Reworking a nanobody against a Paenibacillus STAS/SEC14 domain protein

The target is a STAS/SEC14 domain-containing protein from Paenibacillus, or possibly one domain of it: MSTANVLDKQKRIIEIKWIGLPKPEEVDRLTERVLLLRSEFSSPTFKVLVDMRESLVFSKESQARLVEHQRQLRDSGMSHAAIITQKALTTMQLKRSAREAGNDTESHFENADEALGFLQSQA

The starting nanobody is: QVQLQESGGGLVQPGGSLRLSCAASGDVSSVINMGWYRQSPGKQRELVATITSRGRIFHVYSVKGRFTISRENAKNAWYLQMNSLKPEDTGVYYCHAVSRSSPFSWGQGTQVTVSS

This is the structural model for those sequences.
Amino acid sequence: MSTANVLDKQKRIIEIKWIGLPKPEEVDRLTERVLLLRSEFSSPTFKVLVDMRESLVFSKESQARLVEHQRQLRDSGMSHAAIITQKALTTMQLKRSAREAGNDTESHFENADEALGFLQSQA
Amino acid sequence: QVQLQESGGGLVQPGGSLRLSCAASGDVSSVINMGWYRQSPGKQRELVATITSRGRIFHVYSVKGRFTISRENAKNAWYLQMNSLKPEDTGVYYCHAVSRSSPFSWGQGTQVTVSS
């Protein structure tokens, strides 16, 4: 089951873990969860650590909801996203979704410590 | 600062409708995201709907098709039209703003009770 939680309140980092093959309604629930978590930050911006290591390739229907997920987060103040993925197909799917959403906040990492360090170094 | 005032709550029968209003004052131009949230007795606060300054709208699945968030630009007001109300929609509804100028803002809440 995919999750979203505050990882670092001071640095305004929300962690999203995508697990398995999320259905379209699960993608939308994660959008709801992130928007709720974001509402507790007083800053206009927040950052997201996205762990894709336990995720399978999203279905066509779920990818359409992922595009909307990215648009909602971007419009709600997501300034940086650090993506942890070690699989070529998942990486290609995420890059395609980001292009469709007009989301240029993503940086991709294979190493979780590098991804977190990158976000912690941002304003 | 942005100040928020909710209104429009009340007691309504299942299947009925209510329209919640959120009037904003102060530095309204700094608002980048406005949302409605609710808290039912014994539960954590949950998202209902959001609208961004770019006009992007999101409704949660439990209210999709029944509730509509909207903005009236001339009045610095946001609304939640609630149709086909159910007992599980009962709770305190809060208006929330994310602004470029901290701190962020919550309204005081308005009670919605759906009961026969």

The site spans two helical stretches of the target, T31 to S39 and E68 to S76, along with loop residues F41 to P44 and G77. Numbering runs sequentially along each chain and follows no antibody scheme. All structures and binding outcomes here come from computation, not experiment. Each candidate is compared with the baseline, the best design up to that point, and replacements are always in the binder.

The first candidate has S to H at position 99 and R to V at position 100, two CDR3 residues that only graze target P44. The pair is predicted to strongly disfavor binding and is dropped. No reliable pose emerges, and such faint original contacts don't explain why.

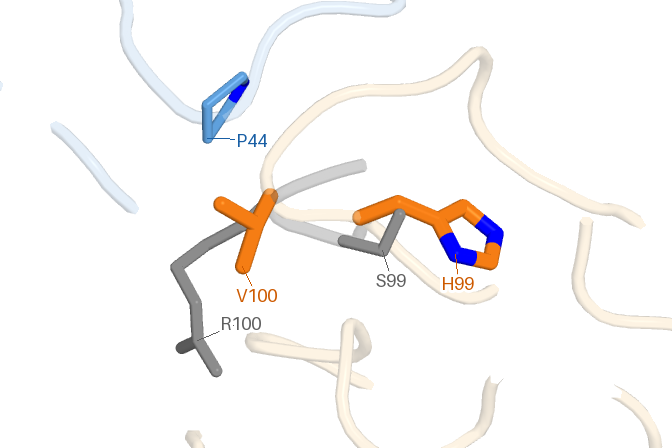
S to H at position 99 and R to V at position 100 near target P44, with old side chains gray, new ones orange and target residues blue. The close-ups each come from a single predicted structure, whose polar contacts are dashed; the description keeps to bonds found in a majority of the models.

Next come H to Y at position 96 and F to L at position 104, both in CDR3. H96 packs against target S39 and hydrogen-bonds to its backbone, while F104 rests on target S42. This variant is predicted to engage the target far less strongly than the baseline, with no dependable pose. Tyrosine may be too long for histidine's place, though either replacement could be responsible.

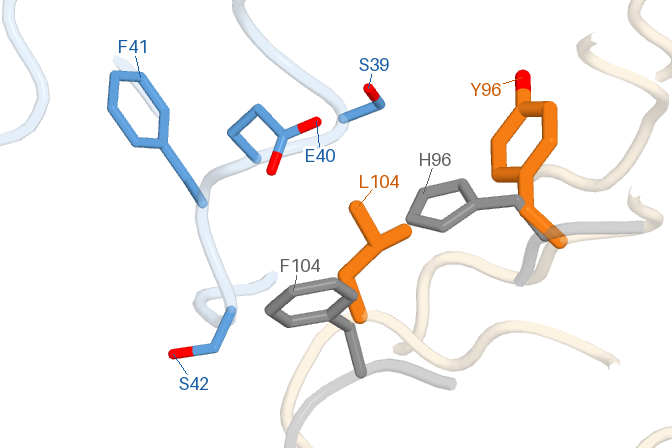
H to Y at position 96 and F to L at position 104, with target S39 to S42.

Another candidate combines F to I at position 58 with S to M at position 99. F58, in CDR2, lies across target T31, E32, L35 and Q72, and S99 skims P44. The model suggests that this greatly hinders recognition, and it cannot place the binder with confidence. Isoleucine branches close to the backbone and may fit poorly between the helices, but the methionine isn't cleared.

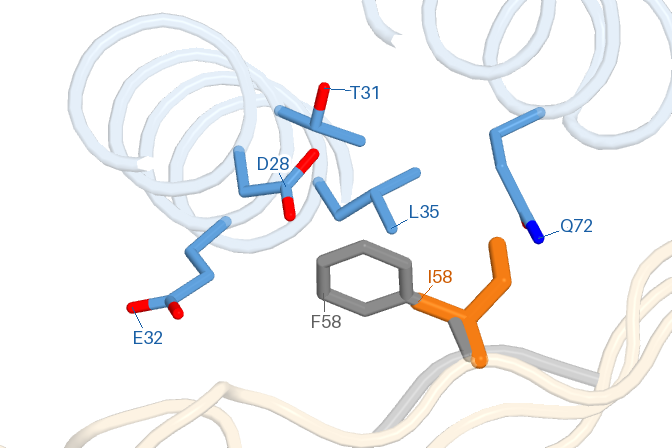
F to I at position 58, with target T31, E32, L35 and Q72.

Now take T to P at position 52 and F to Y at position 104. T52, in CDR2, sits against target D75, and F104 against S42. The binder is now expected to bind less readily, so the baseline stays. The pose is uncertain. Proline could distort CDR2, or the added hydroxyl could crowd the target loop.

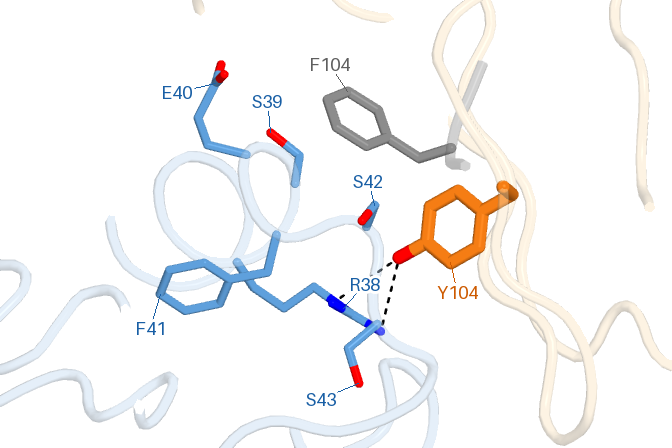
F to Y at position 104, with target R38 to S43.

T to Y at position 50 comes paired with F to L at position 104. T50, in CDR2, lightly brushes target L35 and Q72, while F104 contacts S42. These replacements are predicted to disfavor binding heavily, leaving no trustworthy pose. Tyrosine may not fit at 50, although leucine at 104 is now common to two poor candidates.

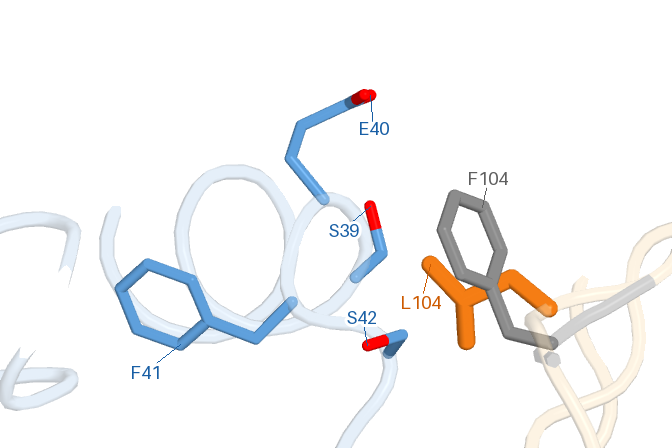
F to L at position 104, with target S39 to S42.

F to Q at position 58 changes only the ring lying on target T31, E32, L35 and Q72. The variant is computed to engage the target much less strongly than the baseline and has no convincing pose. With just one replacement the inference is cleaner: this spot probably needs a nonpolar side chain, and an amide is a poor substitute.

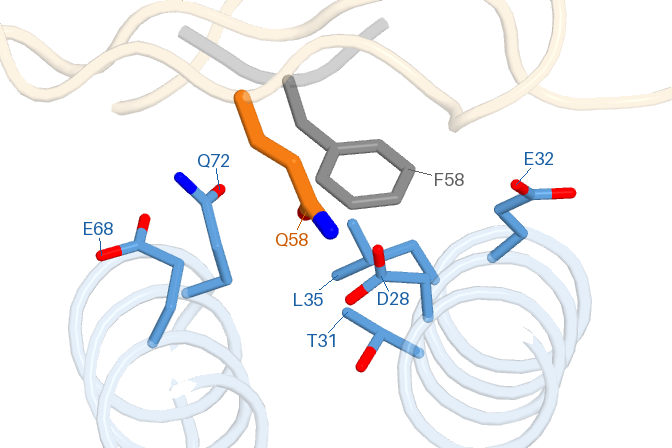
F to Q at position 58, with target T31, E32, L35 and Q72.

F to P at position 104 swaps out the ring resting on target S42. The model suggests that it enhances recognition, and it becomes the baseline. P104 packs on both S42 and S43, and binder W106 reaches S39. Binder I32 loses its packing on P44, and R56 its packing and salt bridge with D75. A gain despite those losses suggests that a compact residue lets CDR3 settle better against the target loop.

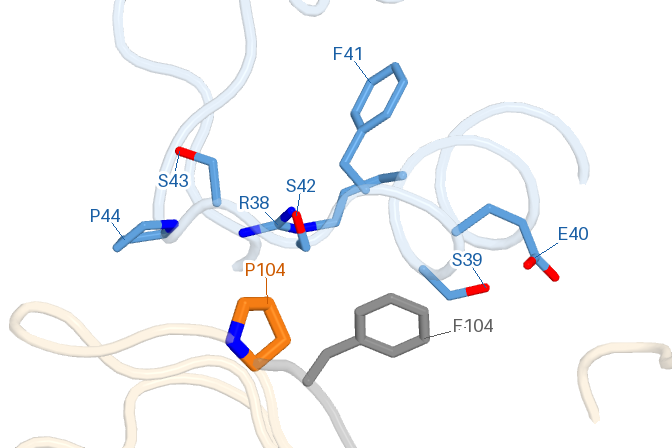
F to P at position 104, with target R38 to P44.

The next candidate has T to I at both position 50 and position 52. T50 is at the fringe of target L35 and Q72, and T52 packs against D75. With both in place, the binder is predicted to bind far less readily, and they are discarded. No reliable pose is found. Each trades a hydroxyl for more hydrocarbon, which may be unwelcome beside polar Q72 and charged D75.

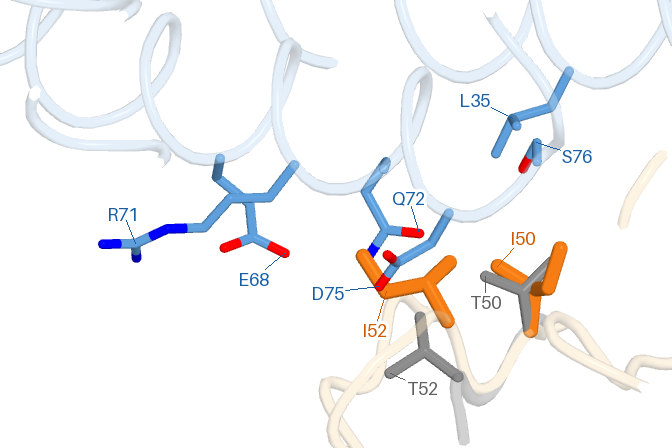
T to I at positions 50 and 52, with target L35, Q72 and D75.

Then come V to I at position 31 and P to S at position 104. V31, in CDR1, has no steady target contact, while P104 lies on target S42 and S43. The pair is predicted to favor binding and is carried forward. I31 still makes no steady contact, but S104 hydrogen-bonds to the backbone of F41 and forms a backbone-to-backbone bond with S42. Binder R56 also regains its salt bridge to D75. Unlike proline, serine has a backbone NH to offer, which may help, though the pairing leaves the credit open.

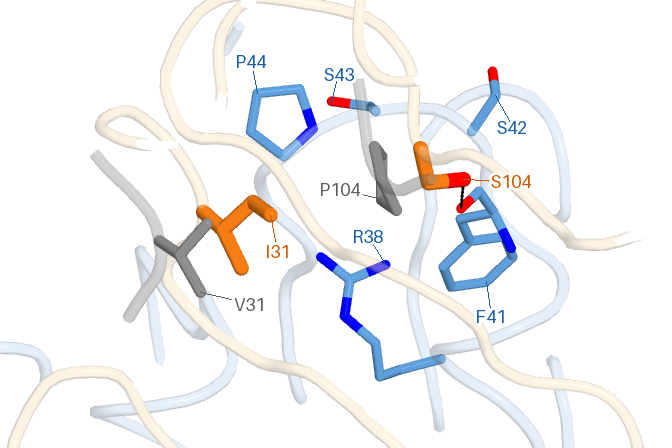
V to I at position 31 and P to S at position 104, with target F41 to P44.

I to Y at position 32 arrives with F to L at position 58. I32, in CDR1, only grazes target P44, D75, S76 and G77, whereas F58 covers T31, E32, L35 and Q72. This variant is predicted to engage the target more strongly than the baseline and takes its place. Y32 packs on S76 and G77 and hydrogen-bonds to the backbone of P44, apparently bridging a gap that isoleucine left. L58 keeps only E32 and Q72, while binder Y61 gains a backbone hydrogen bond to E32 and R56 packs on D75. Either replacement, or both, could supply the gain.

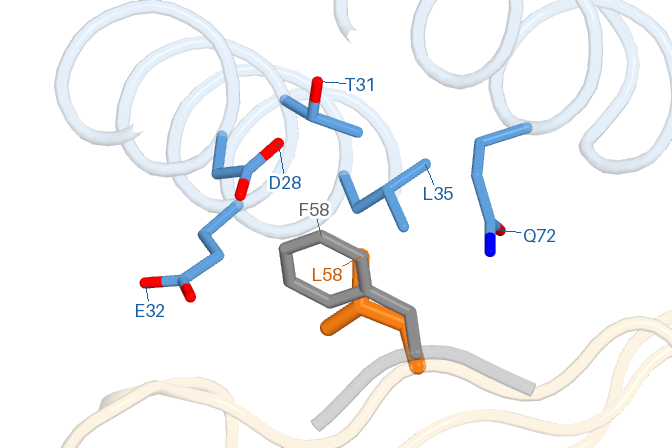
F to L at position 58, with target T31, E32, L35 and Q72.

The following candidate has T to S at position 52, P to G at position 103 and S to A at position 104. T52 packs on target D75, P103 skims S42, and S104 bonds to the backbones of F41 and S42. The model suggests that the trio enhances recognition, making it the new baseline. S52 now hydrogen-bonds to D75, G103 stays in light contact with the loop, and A104 keeps the S42 backbone bond without the one to F41. Binder Y32 adds a hydrogen bond to R38 and packing on D75, N33 switches its bond from S76 to the D75 backbone, and H96 loses its bond to S39. Smaller residues may allow a snugger fit, but none can be credited alone.

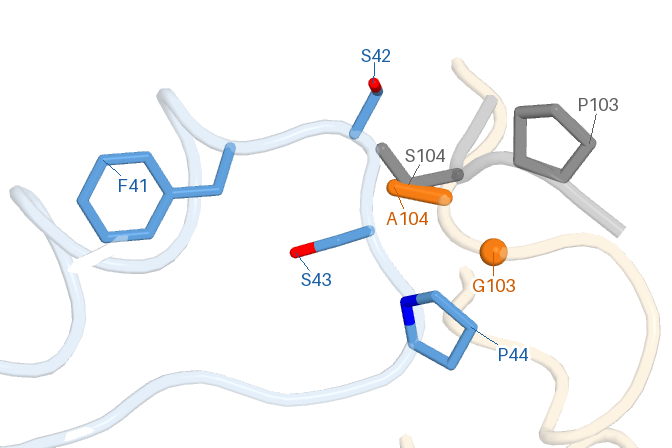
P to G at position 103 and S to A at position 104, with target F41 to P44.

R to Q at position 56 alters a CDR2 residue that forms salt bridges with target E68 and D75 and packs on R71, Q72 and D75. The binder is expected to bind about as before, so the arginine stays. Q56 hydrogen-bonds to E68 and packs on R71 and D75. Losing the salt bridges may be offset by removing a positive charge from beside R71.

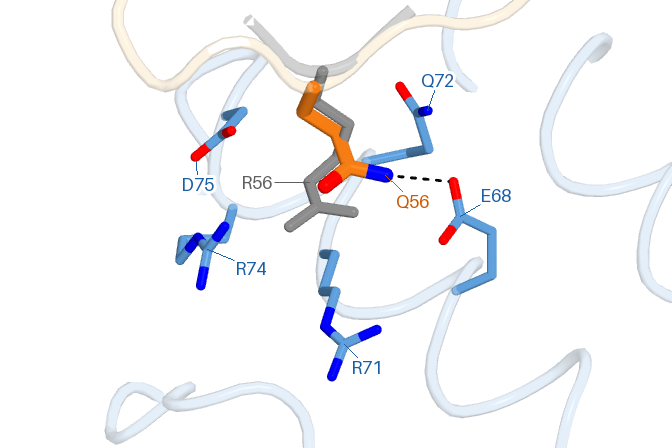
R to Q at position 56, with target E68, R71, Q72 and D75.

Consider G to R at position 103 with A to S at position 104. G103 brushes target S42 to P44, and A104 pairs with the S42 backbone. These replacements are predicted to strongly disfavor binding, with no dependable pose, and are dropped. Serine served at 104 in earlier baselines, so suspicion falls on the bulky, charged arginine.

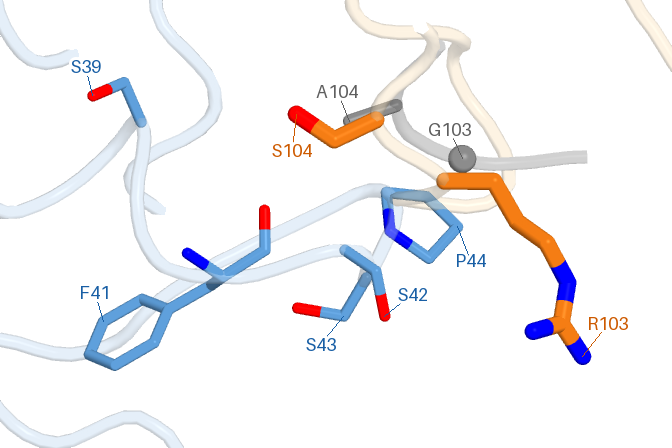
G to R at position 103 and A to S at position 104, with target F41 to P44.

R to V at position 100 now appears alone, at a residue that just skims target P44. The variant is computed to engage the target about as strongly as the baseline and isn't adopted. Valine makes the same faint contact, so this side chain seems to matter little. That points to histidine at 99 as the first candidate's problem, although the baseline has since changed.

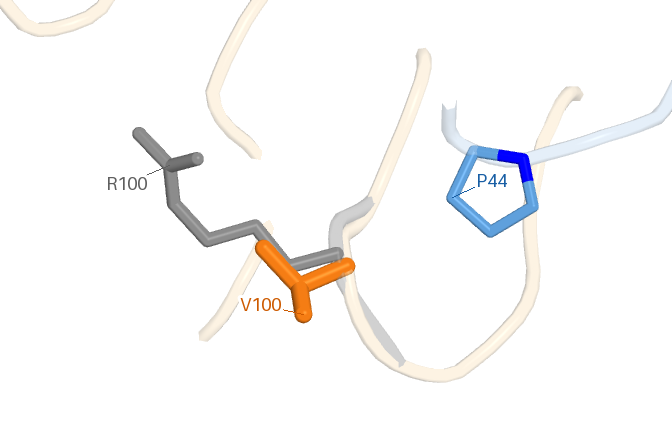
R to V at position 100, with target P44.

Next are N to K at position 33 and A to Y at position 104. N33, in CDR1, hydrogen-bonds to the backbone of target D75, and A104 to that of S42. The model suggests a severe loss of recognition and offers no credible pose. A ring at 104 may block the close backbone approach, and lysine may be too long to stand in for asparagine.

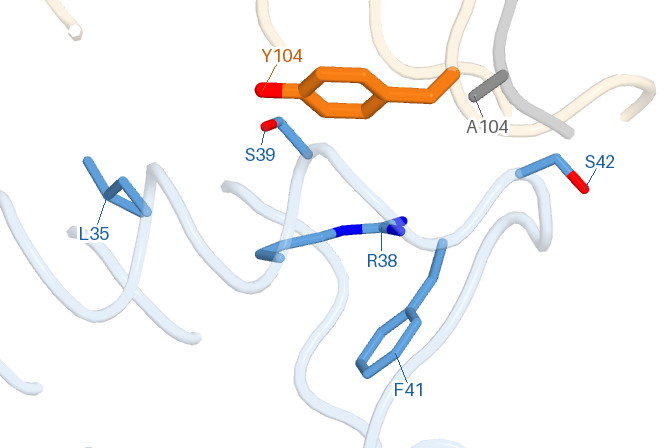
A to Y at position 104, with target R38, S39, F41 and S42.

R to S at position 56 shortens the side chain that bridges target E68 and D75 alongside R71. The binder is predicted to bind much as before, and the baseline is unchanged. S56 hydrogen-bonds to D75 and packs on R71, while binder R54 trades its salt bridge with D75 for packing. As with glutamine, a neutral polar residue appears sufficient here.

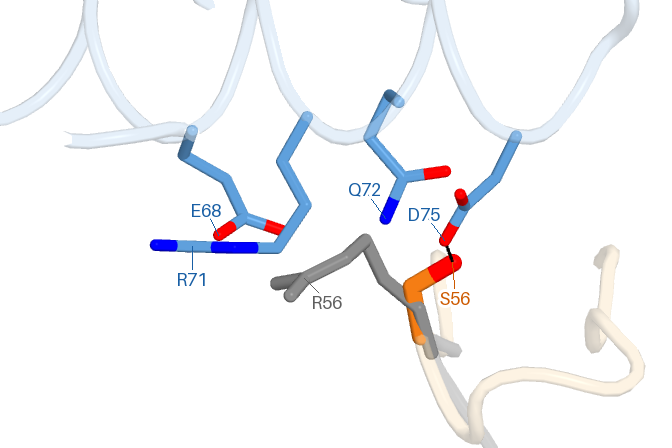
R to S at position 56, with target E68, R71, Q72 and D75.

Y to Q at position 32 is combined with S to P at position 102. Y32 hydrogen-bonds to target R38 and the P44 backbone and packs on D75 to G77, while S102, in CDR3, grazes S42. The pair is predicted to disfavor binding and is set aside. Q32 merely brushes D75, and P102 stays peripheral. Binder H96 recovers its bond to S39, but L58 loses its packing on E32. The vanished tyrosine contacts are the likeliest cause, though proline may contribute.

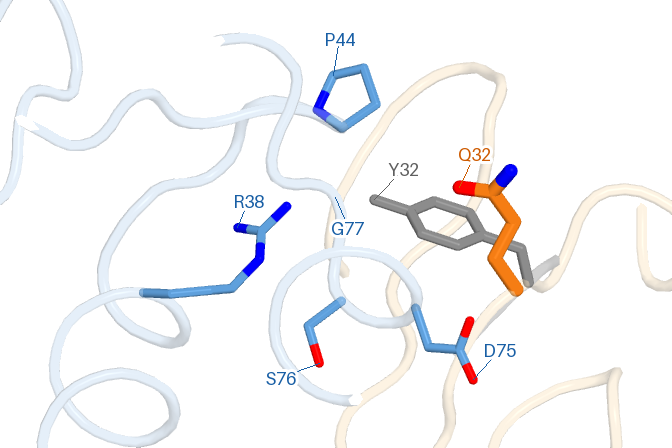
Y to Q at position 32, with target R38, P44 and D75 to G77.

Another candidate has L to F at position 58 and V to N at position 98. L58 packs on target E32 and Q72, and V98, in CDR3, on R38 and P44. This variant is expected to engage the target less strongly than the baseline, which stands. F58 adds T31 and L35, but N98 only skims R38, S43 and S76. Since phenylalanine served in earlier baselines, losing valine's nonpolar packing is the more plausible reason.

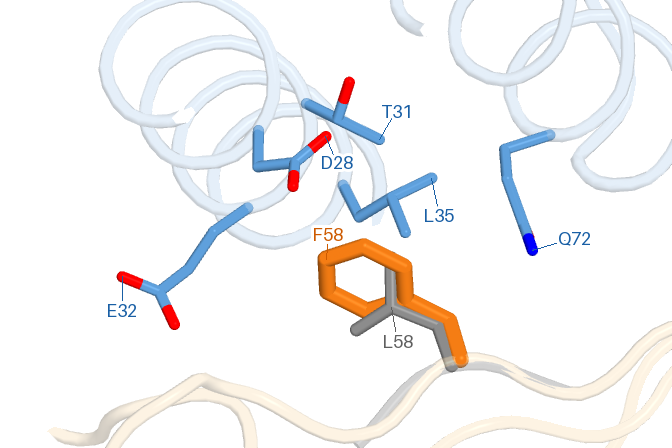
L to F at position 58, with target T31, E32, L35 and Q72.

Then there is T to E at position 50 with G to R at position 103. T50 lightly touches target L35 and Q72, and G103 skims S42 to P44. The model suggests that this sharply hinders recognition, and no reliable pose results. Glutamate could put a charge in a cramped spot beside L35, but arginine at 103 was already suspect, so the blame can't be divided.

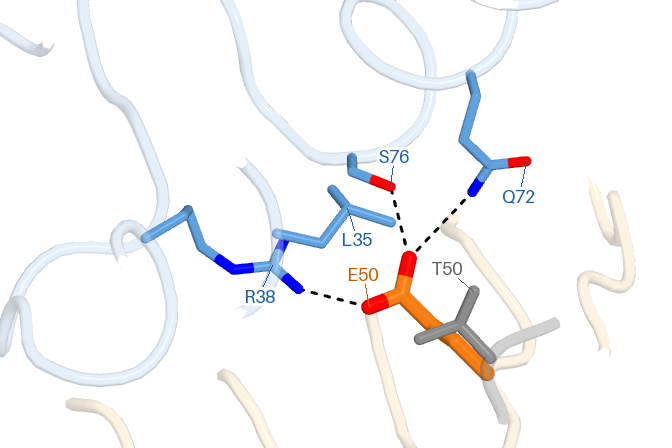
T to E at position 50, with target L35, R38, Q72 and S76.

The best design overall carries I31, Y32, S52, L58, G103 and A104. It has a confidently modelled interface and is predicted to bind far better than the start: QVQLQESGGGLVQPGGSLRLSCAASGDVSSIYNMGWYRQSPGKQRELVATISSRGRILHVYSVKGRFTISRENAKNAWYLQMNSLKPEDTGVYYCHAVSRSSGASWGQGTQVTVSS

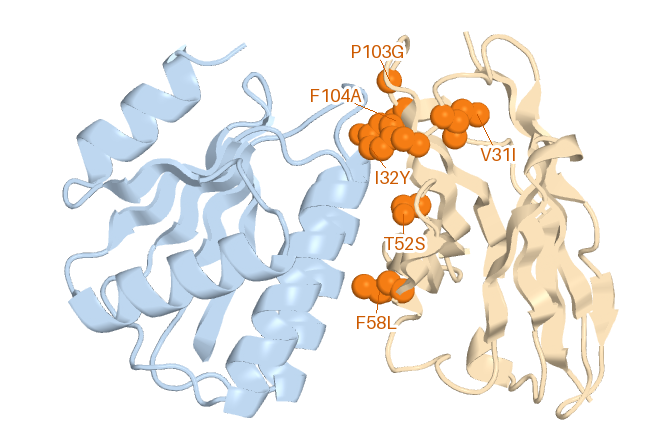
The final complex, with the target pale blue, the binder pale orange and side chains that differ from the start as orange spheres.

For this target, the predictions favor a binder that spans both helices and approaches the F41 to P44 loop closely. That means a small residue at binder position 104, with alanine or serine allowing a backbone bond to target S42, and glycine beside it at 103. They favor tyrosine at 32 to reach target R38, P44 and D75 to G77, valine at 98 against R38 and P44, and leucine or phenylalanine at 58 against E32 and Q72.

Around target D75, the favored design offers hydrogen bonds from N33 and S52 and salt bridges from R54 and R56, although glutamine or serine does about as well at 56. Position 100 also seems forgiving. Framework residues Y37, L47, V60, Y61 and W106 contact the target's E32 to S39 stretch, but were never varied.

The clearest thing to avoid is glutamine at 58. On the weaker evidence of paired replacements, the predictions also discourage larger residues at 33, 50, 96 and 99, proline or isoleucine at 52, isoleucine at 58, arginine at 103, leucine or tyrosine at 104, and amide side chains at 32 or 98.